Mutating an antibody interface against a HicA family toxin

The surface covered by this antibody Fv comprised the C-terminal helix of its target, a neighbouring strand and the loop leading into that strand. The target was a bacterial HicA family toxin from a type II toxin-antitoxin system. All structures and effects described here were predicted by computation, and none was checked in the laboratory.

Target sequence: MKKYSSNKDINMLVRILLKKKGWSIKQGRHPRLITPSGIKITVPSTPSDCRAFKSFKMDIRRLKEL

Starting antibody: VH: QVQLVQSGAEVKKPGASVKVSCRASGYASPMSRNSWVRQAPGQGLEWMGWILPKYDNTDYSQKLQGRVTMTTDTSTNTVYMELRTLQSDDTAVYYCARIFLTESPDGTPKIKFVWGQGTTVTVSS VL: DVVMTQSPLSLPVTLGQPASISCRSSQSLLDDDGNNRRNWFQQGPGQSPRRLIYKLSKRDSGVPDRFSGSGSGTDFTLKISRVEAEDVGVYYCMQKRRLIMTFGGGTKVEIK

Numbering runs sequentially along each chain, following no antibody scheme. HC and LC mark heavy- and light-chain residues, and unmarked residues belong to the target. Each mutant was compared with its parent, the best design up to that point.

In HC Ile111→Lys/LC Asp31→Asn, the original isoleucine lay against Glu65 and the aspartate grazed Ser37. Predicted affinity fell sharply. The lysine hydrogen-bonded to the Glu65 backbone, but HC Tyr55 lost its packing against Asp59 and Leu63, and HC Leu101 left Arg62. The new bond may have been poor compensation for that packing.

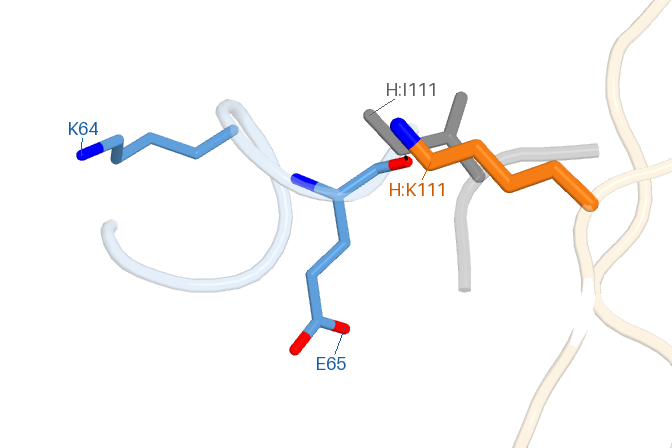
HC Ile111→Lys near Lys64 and Glu65, with the old side chain gray, the new one orange and target residues blue. Only one of the repeated predictions is pictured each time, with dashes for its possible hydrogen bonds; the text counts only contacts that most of the models share.

HC Ser32→Tyr/LC Asp32→Ser/LC Lys96→Ser replaced residues that made, respectively, a marginal contact with Leu66, a packing contact with Pro36 and a hydrogen bond to the Leu66 backbone. The mutant came out far behind in the prediction. It could not be placed reliably on the target, so no contacts were available to explain the loss.

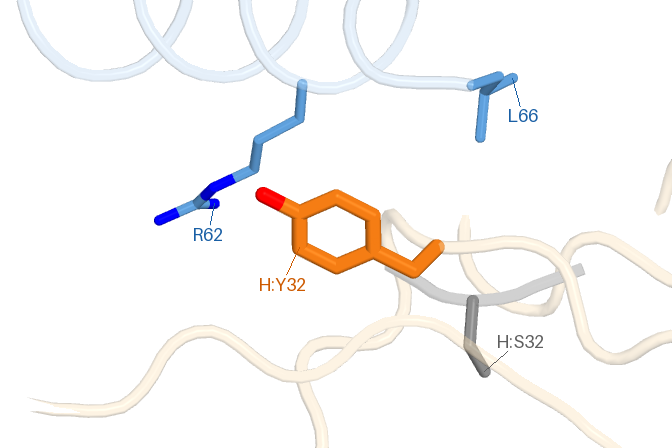
HC Ser32→Tyr beside Arg62 and Leu66.

HC Ser32→Trp/HC Tyr55→Gln/HC Ile99→Phe enlarged two residues that skimmed Leu66. It also replaced a tyrosine that rested on Ile41, Thr42, Asp59 and Leu63 and hydrogen-bonded to Asp59. A large predicted loss followed, with no dependable binding geometry. Removal of the ring and crowding near Leu66 were both plausible causes.

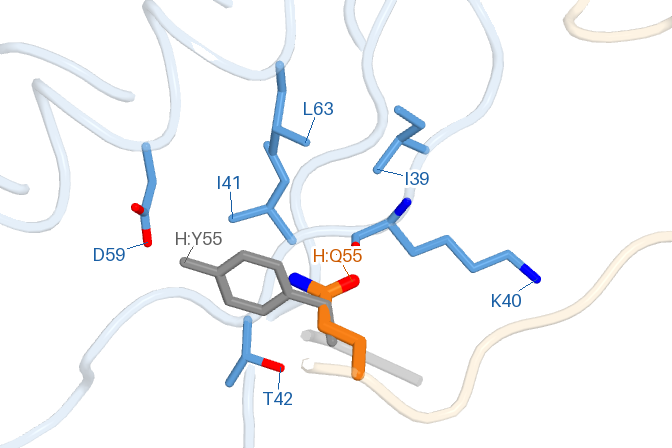
HC Tyr55→Gln, laid onto the parent's pose, with Ile39, Lys40, Ile41, Thr42, Asp59 and Leu63.

HC Tyr55→Thr/HC Ile111→Arg changed the same tyrosine and the isoleucine next to Glu65. This mutant was predicted to bind much more weakly, and its placement was uncertain. Threonine was probably unable to bridge strand and helix as tyrosine had, although the arginine could also have contributed.

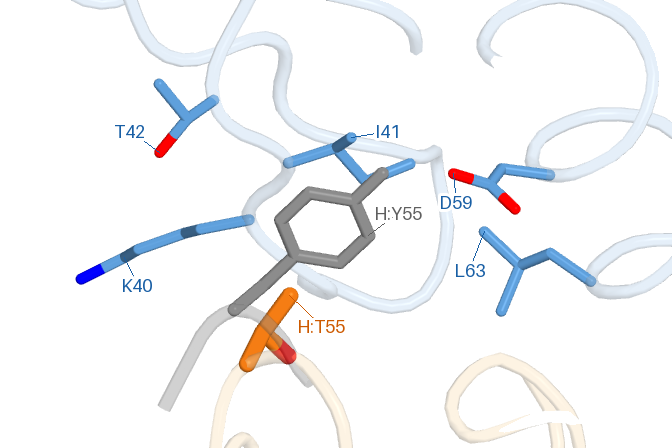
HC Tyr55→Thr with Lys40, Ile41, Thr42, Asp59 and Leu63.

HC Ser32→Gly/HC Leu101→Val trimmed the serine near Leu66 and a leucine lying against Arg62 and Glu65. Predicted affinity rose, and this mutant became the parent. Valine kept both partners, while glycine stayed at the fringe of Leu66. HC Lys54 gained packing against Asp59, though HC Tyr55 left Leu63 and LC Asp33 left Pro36. These mixed shifts did not clearly explain the gain.

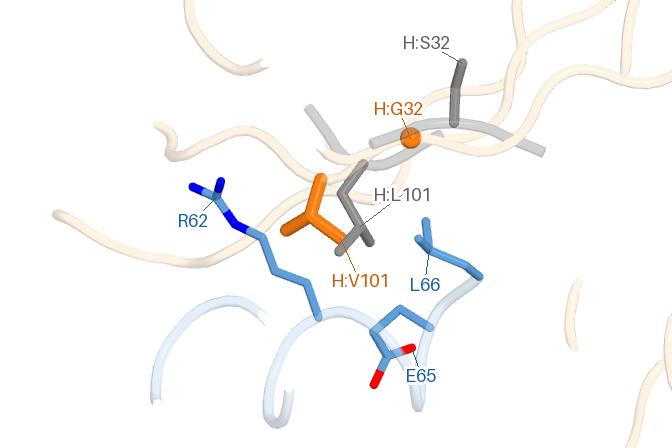
HC Leu101→Val and HC Ser32→Gly near Arg62, Glu65 and Leu66.

HC Asn57→Pro/LC Leu99→Ile altered an asparagine that lay against Lys40 and hydrogen-bonded to its backbone, along with a leucine touching Ser37 and Ile39. The result was a large predicted loss, and the complex could not be modelled with confidence. Proline lacks asparagine's hydrogen-bonding amide and may have distorted the loop, but its effect was not separated from that of the isoleucine.

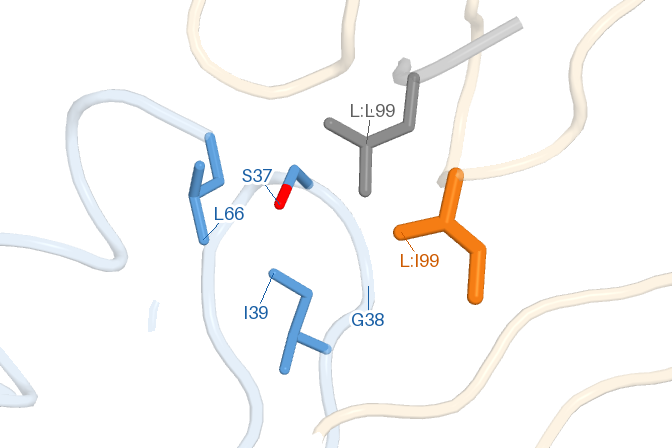
LC Leu99→Ile with Ser37, Gly38, Ile39 and Leu66.

In HC Gly32→Tyr/HC Arg33→Tyr/HC Pro109→Leu, the glycine had grazed Leu66, the arginine had packed against it and bonded to its backbone, and the proline had lacked a steady partner. The mutant came out ahead in the prediction and became the parent.

HC Leu109 now lay across Arg61, Arg62 and Glu65, and the HC Gly107 backbone hydrogen-bonded to Arg61. HC Tyr33 packed against Leu66 without the old bond, joined by HC Val101 and HC Ile111, while HC Tyr32 made no lasting contact. Broader coverage of the helix was a likely reason, since long charged side chains have carbon stems on which leucine can rest. No single mutation could be credited, however.

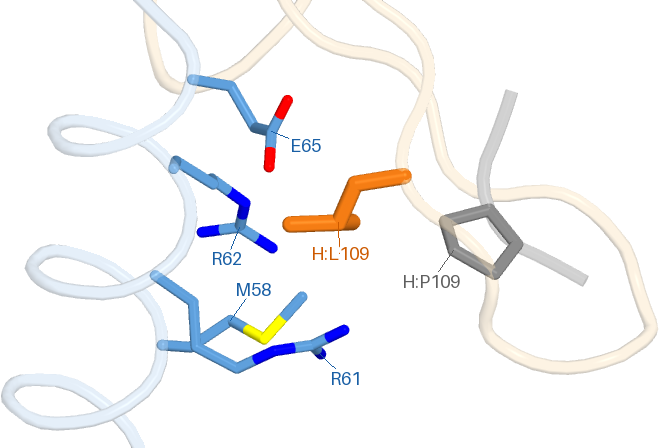
HC Pro109→Leu with Met58, Arg61, Arg62 and Glu65.

HC Asn57→Ser/LC Asp33→Asn shortened the asparagine, which in this parent touched Ile39 and Lys40 and bonded to the Lys40 backbone. It also neutralized an aspartate resting on Pro36. Predicted affinity fell. The serine only brushed Ile39 and Lys40, and LC Asn33 only skimmed Trp23 and Pro36. Looser packing at both sites probably outweighed a new bond from LC Arg37 to the Glu65 backbone.

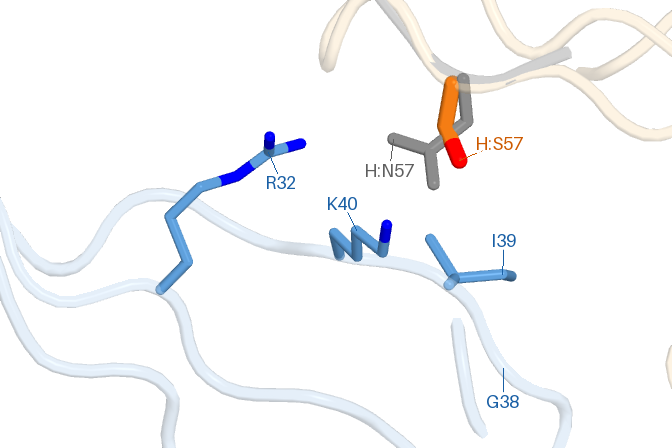
HC Asn57→Ser with Arg32, Gly38, Ile39 and Lys40.

HC Asn57→Ser/LC Asp32→Ser/LC Asp33→Asn combined those two mutations with a change to the other aspartate against Pro36. This mutant was predicted to bind more weakly than the parent. HC Ser57 kept the bond to Lys40 but not the packing, and both new light-chain residues made only faint contact with Pro36. The hydrogen bond alone was apparently insufficient.

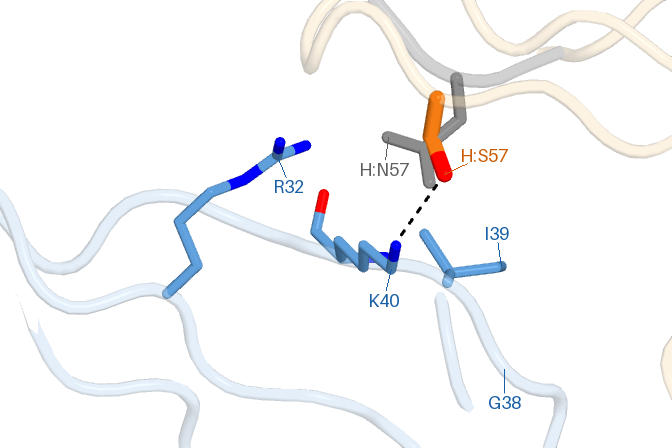
HC Asn57→Ser beside Gly38, Ile39 and Lys40, with Arg32 also drawn.

In HC Leu52→Val/HC Asn57→Ser/LC Leu56→Val, the heavy-chain leucine had rested on Ile39 and the asparagine on Ile39 and Lys40, while the light-chain leucine had no regular partner. Predicted affinity fell steeply. HC Val52 still reached Ile39, the serine retained only the backbone bond, and LC Val56 stayed out of contact. Shortening two side chains over one strand may have thinned its cover, though the contacts did not account for the size of the loss.

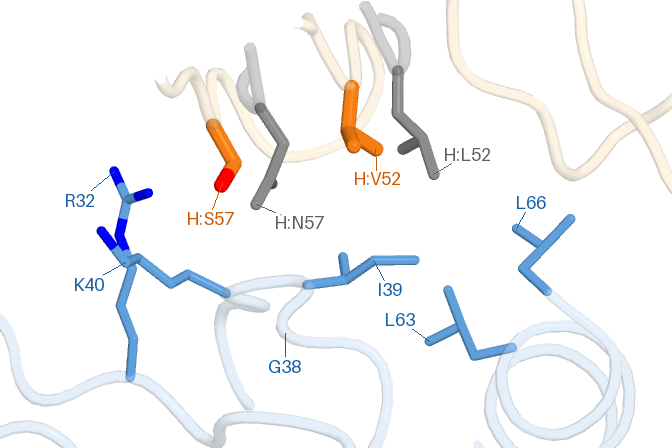
HC Asn57→Ser and HC Leu52→Val with Arg32, Gly38, Ile39, Lys40, Leu63 and Leu66.

HC Gly107→Asn/LC Asp32→Thr/LC Arg37→Thr replaced the glycine whose backbone bonded to Arg61, an aspartate on Pro36 and an arginine bonded to the Lys64 backbone. Predicted affinity was about unchanged, and the parent was retained. HC Asn107 preserved the bond to Arg61, as a main-chain interaction can survive a change of side chain. Neither threonine held a contact, and LC Asp31 and LC Asp33 lost theirs. These light-chain contacts seemed dispensable, unless the asparagine offset their loss.

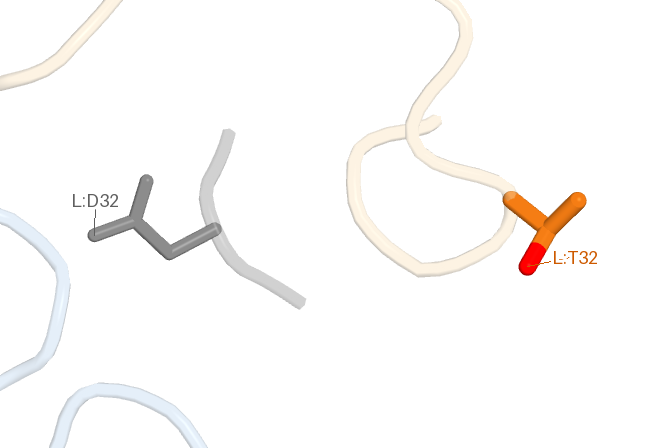
LC Asp32→Thr, with the parent laid onto the mutant's pose and no target residue near enough to draw.

HC Ser29→Pro/HC Asn57→Ser changed a serine with no consistent contact and the asparagine on Ile39 and Lys40. It came out behind in the prediction. The proline found no partner, HC Ser57 merely grazed Ile39, and packing was lost between HC Leu109 and Arg62 and between HC Ile111 and Leu66. Reduced contact with the strand was again a likely cause, though an indirect effect of the proline remained possible.

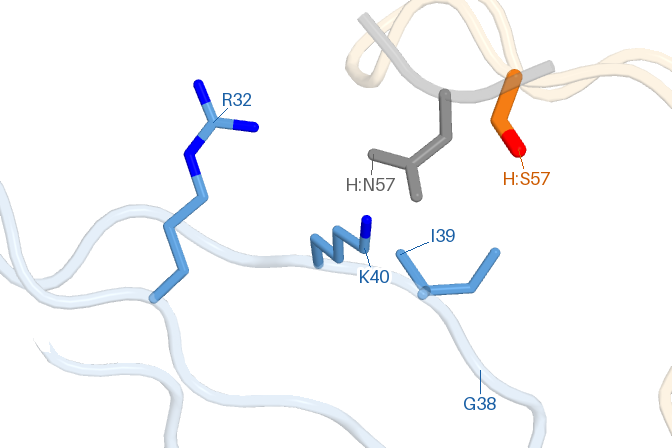
HC Asn57→Ser near Arg32, Gly38, Ile39 and Lys40.

HC Met31→Ile/HC Tyr55→Ile/HC Val101→Ile involved three residues facing the helix. The methionine had spanned Asp59, Arg62, Leu63 and Leu66, and the valine had touched Arg62 and Leu66. The tyrosine had lain on Ile41, hydrogen-bonding to Asp59 and, through its backbone, to Arg32. The predicted loss was large. HC Ile31 had no stable contact, HC Ile55 kept only Ile41, and HC Ile101 only Arg62. HC Tyr32 picked up contacts with the helix, but these presumably could not replace methionine's flexible reach and the bonds of HC Tyr55.

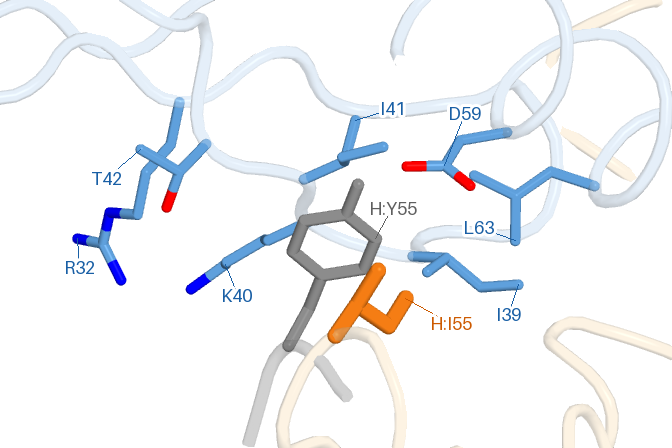
HC Tyr55→Ile with Arg32, Ile39, Lys40, Ile41, Thr42, Asp59 and Leu63.

HC Tyr55→His/HC Leu109→His/LC Asp33→Ser exchanged the tyrosine bonded to Asp59, the leucine across Arg61, Arg62 and Glu65, and an aspartate on Pro36. The mutant was predicted to bind far more weakly. HC His55 kept the Arg32 bond and packed against Ile41 and Asp59, but hydrogen-bonded to the Thr42 backbone instead of Asp59. HC His109 missed Arg62, the serine left Pro36, and Ile39 lost packing from HC Leu52 and HC Asn57. The polar histidine rings may have suited these partly nonpolar surfaces less well.

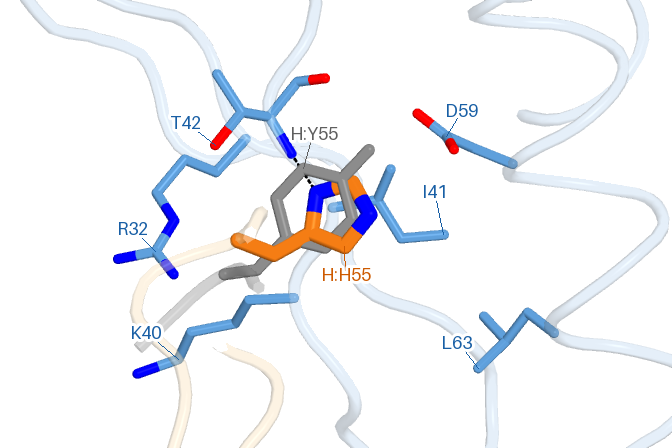
HC Tyr55→His with Arg32, Lys40, Ile41, Thr42, Asp59 and Leu63.

HC Asn57→Ser/LC Asp32→Ser shortened the asparagine on Ile39 and Lys40 and an aspartate on Pro36. Predicted affinity fell. HC Ser57 held only the Lys40 backbone bond, and LC Ser32 scarcely reached Pro36. Every mutant carrying HC Ser57 had fallen behind, with or without that bond, which suggested that asparagine's packing mattered, although the mutation was never made alone.

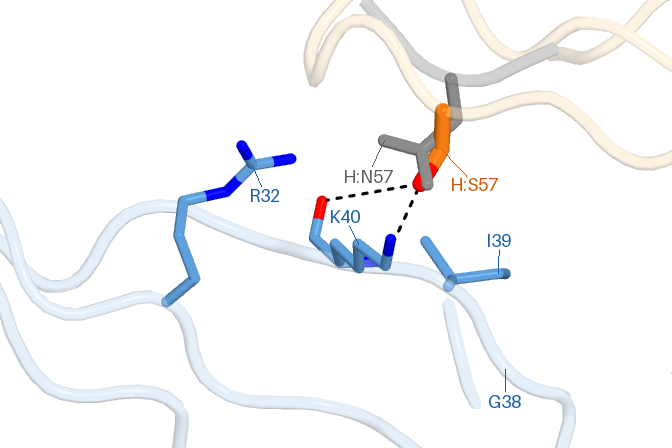
HC Asn57→Ser alongside Arg32, Gly38, Ile39 and Lys40.

In HC Tyr33→Gln/HC Leu109→Asn/LC Arg37→His, the tyrosine had covered Leu66, the leucine had crossed Arg61, Arg62 and Glu65, and the arginine had bonded to the Lys64 backbone. A predicted loss resulted. Glutamine only brushed Leu66, asparagine only brushed Arg61, and histidine had no steady partner. The bond from HC Gly107 to Arg61 also disappeared. Polar amides were probably poor substitutes for nonpolar bulk along the helix.

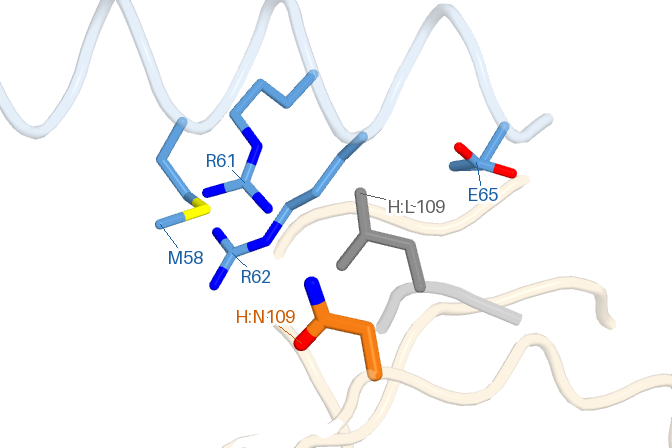
HC Leu109→Asn with Met58, Arg61, Arg62 and Glu65.

The best design overall differed from the start by HC Ser32→Tyr/HC Arg33→Tyr/HC Leu101→Val/HC Pro109→Leu. It was predicted to bind more tightly than the starting antibody, and its interface was modelled with moderate confidence.

Final antibody: VH: QVQLVQSGAEVKKPGASVKVSCRASGYASPMYYNSWVRQAPGQGLEWMGWILPKYDNTDYSQKLQGRVTMTTDTSTNTVYMELRTLQSDDTAVYYCARIFVTESPDGTLKIKFVWGQGTTVTVSS VL: DVVMTQSPLSLPVTLGQPASISCRSSQSLLDDDGNNRRNWFQQGPGQSPRRLIYKLSKRDSGVPDRFSGSGSGTDFTLKISRVEAEDVGVYYCMQKRRLIMTFGGGTKVEIK

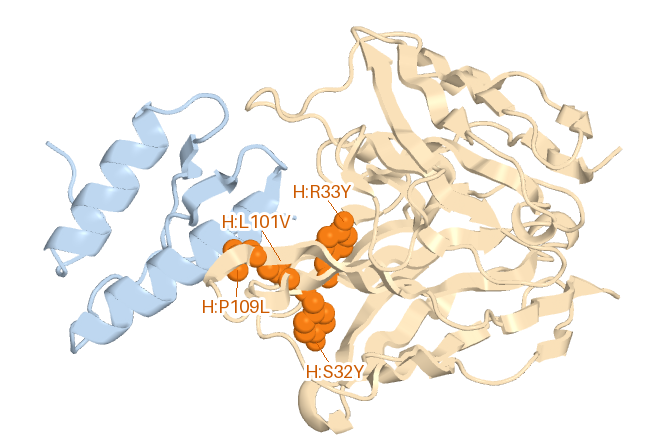
The final complex, with the target pale blue, the antibody pale orange and side chains that differ from the start as orange spheres.

The predictions favored nonpolar cover along the target helix: HC Met31 reaching from Asp59 to Leu66, HC Leu109 across Arg61, Arg62 and Glu65, and HC Tyr33, HC Val101 and HC Ile111 around Leu66. At the strand they favored HC Leu52 on Ile39, the amide of HC Asn57 at Lys40, and HC Tyr55 linking Ile41 to Asp59. Salt bridges from HC Lys54 to Asp59 and LC Lys55 to Glu65 were present but never probed, while the light-chain contacts near Pro36 appeared more tolerant. Because mutations always came in groups, the lessons were inferences, but the predictions argued against replacing HC Tyr55, putting serine or proline at HC 57, or placing polar or charged side chains at HC 109 and HC 111.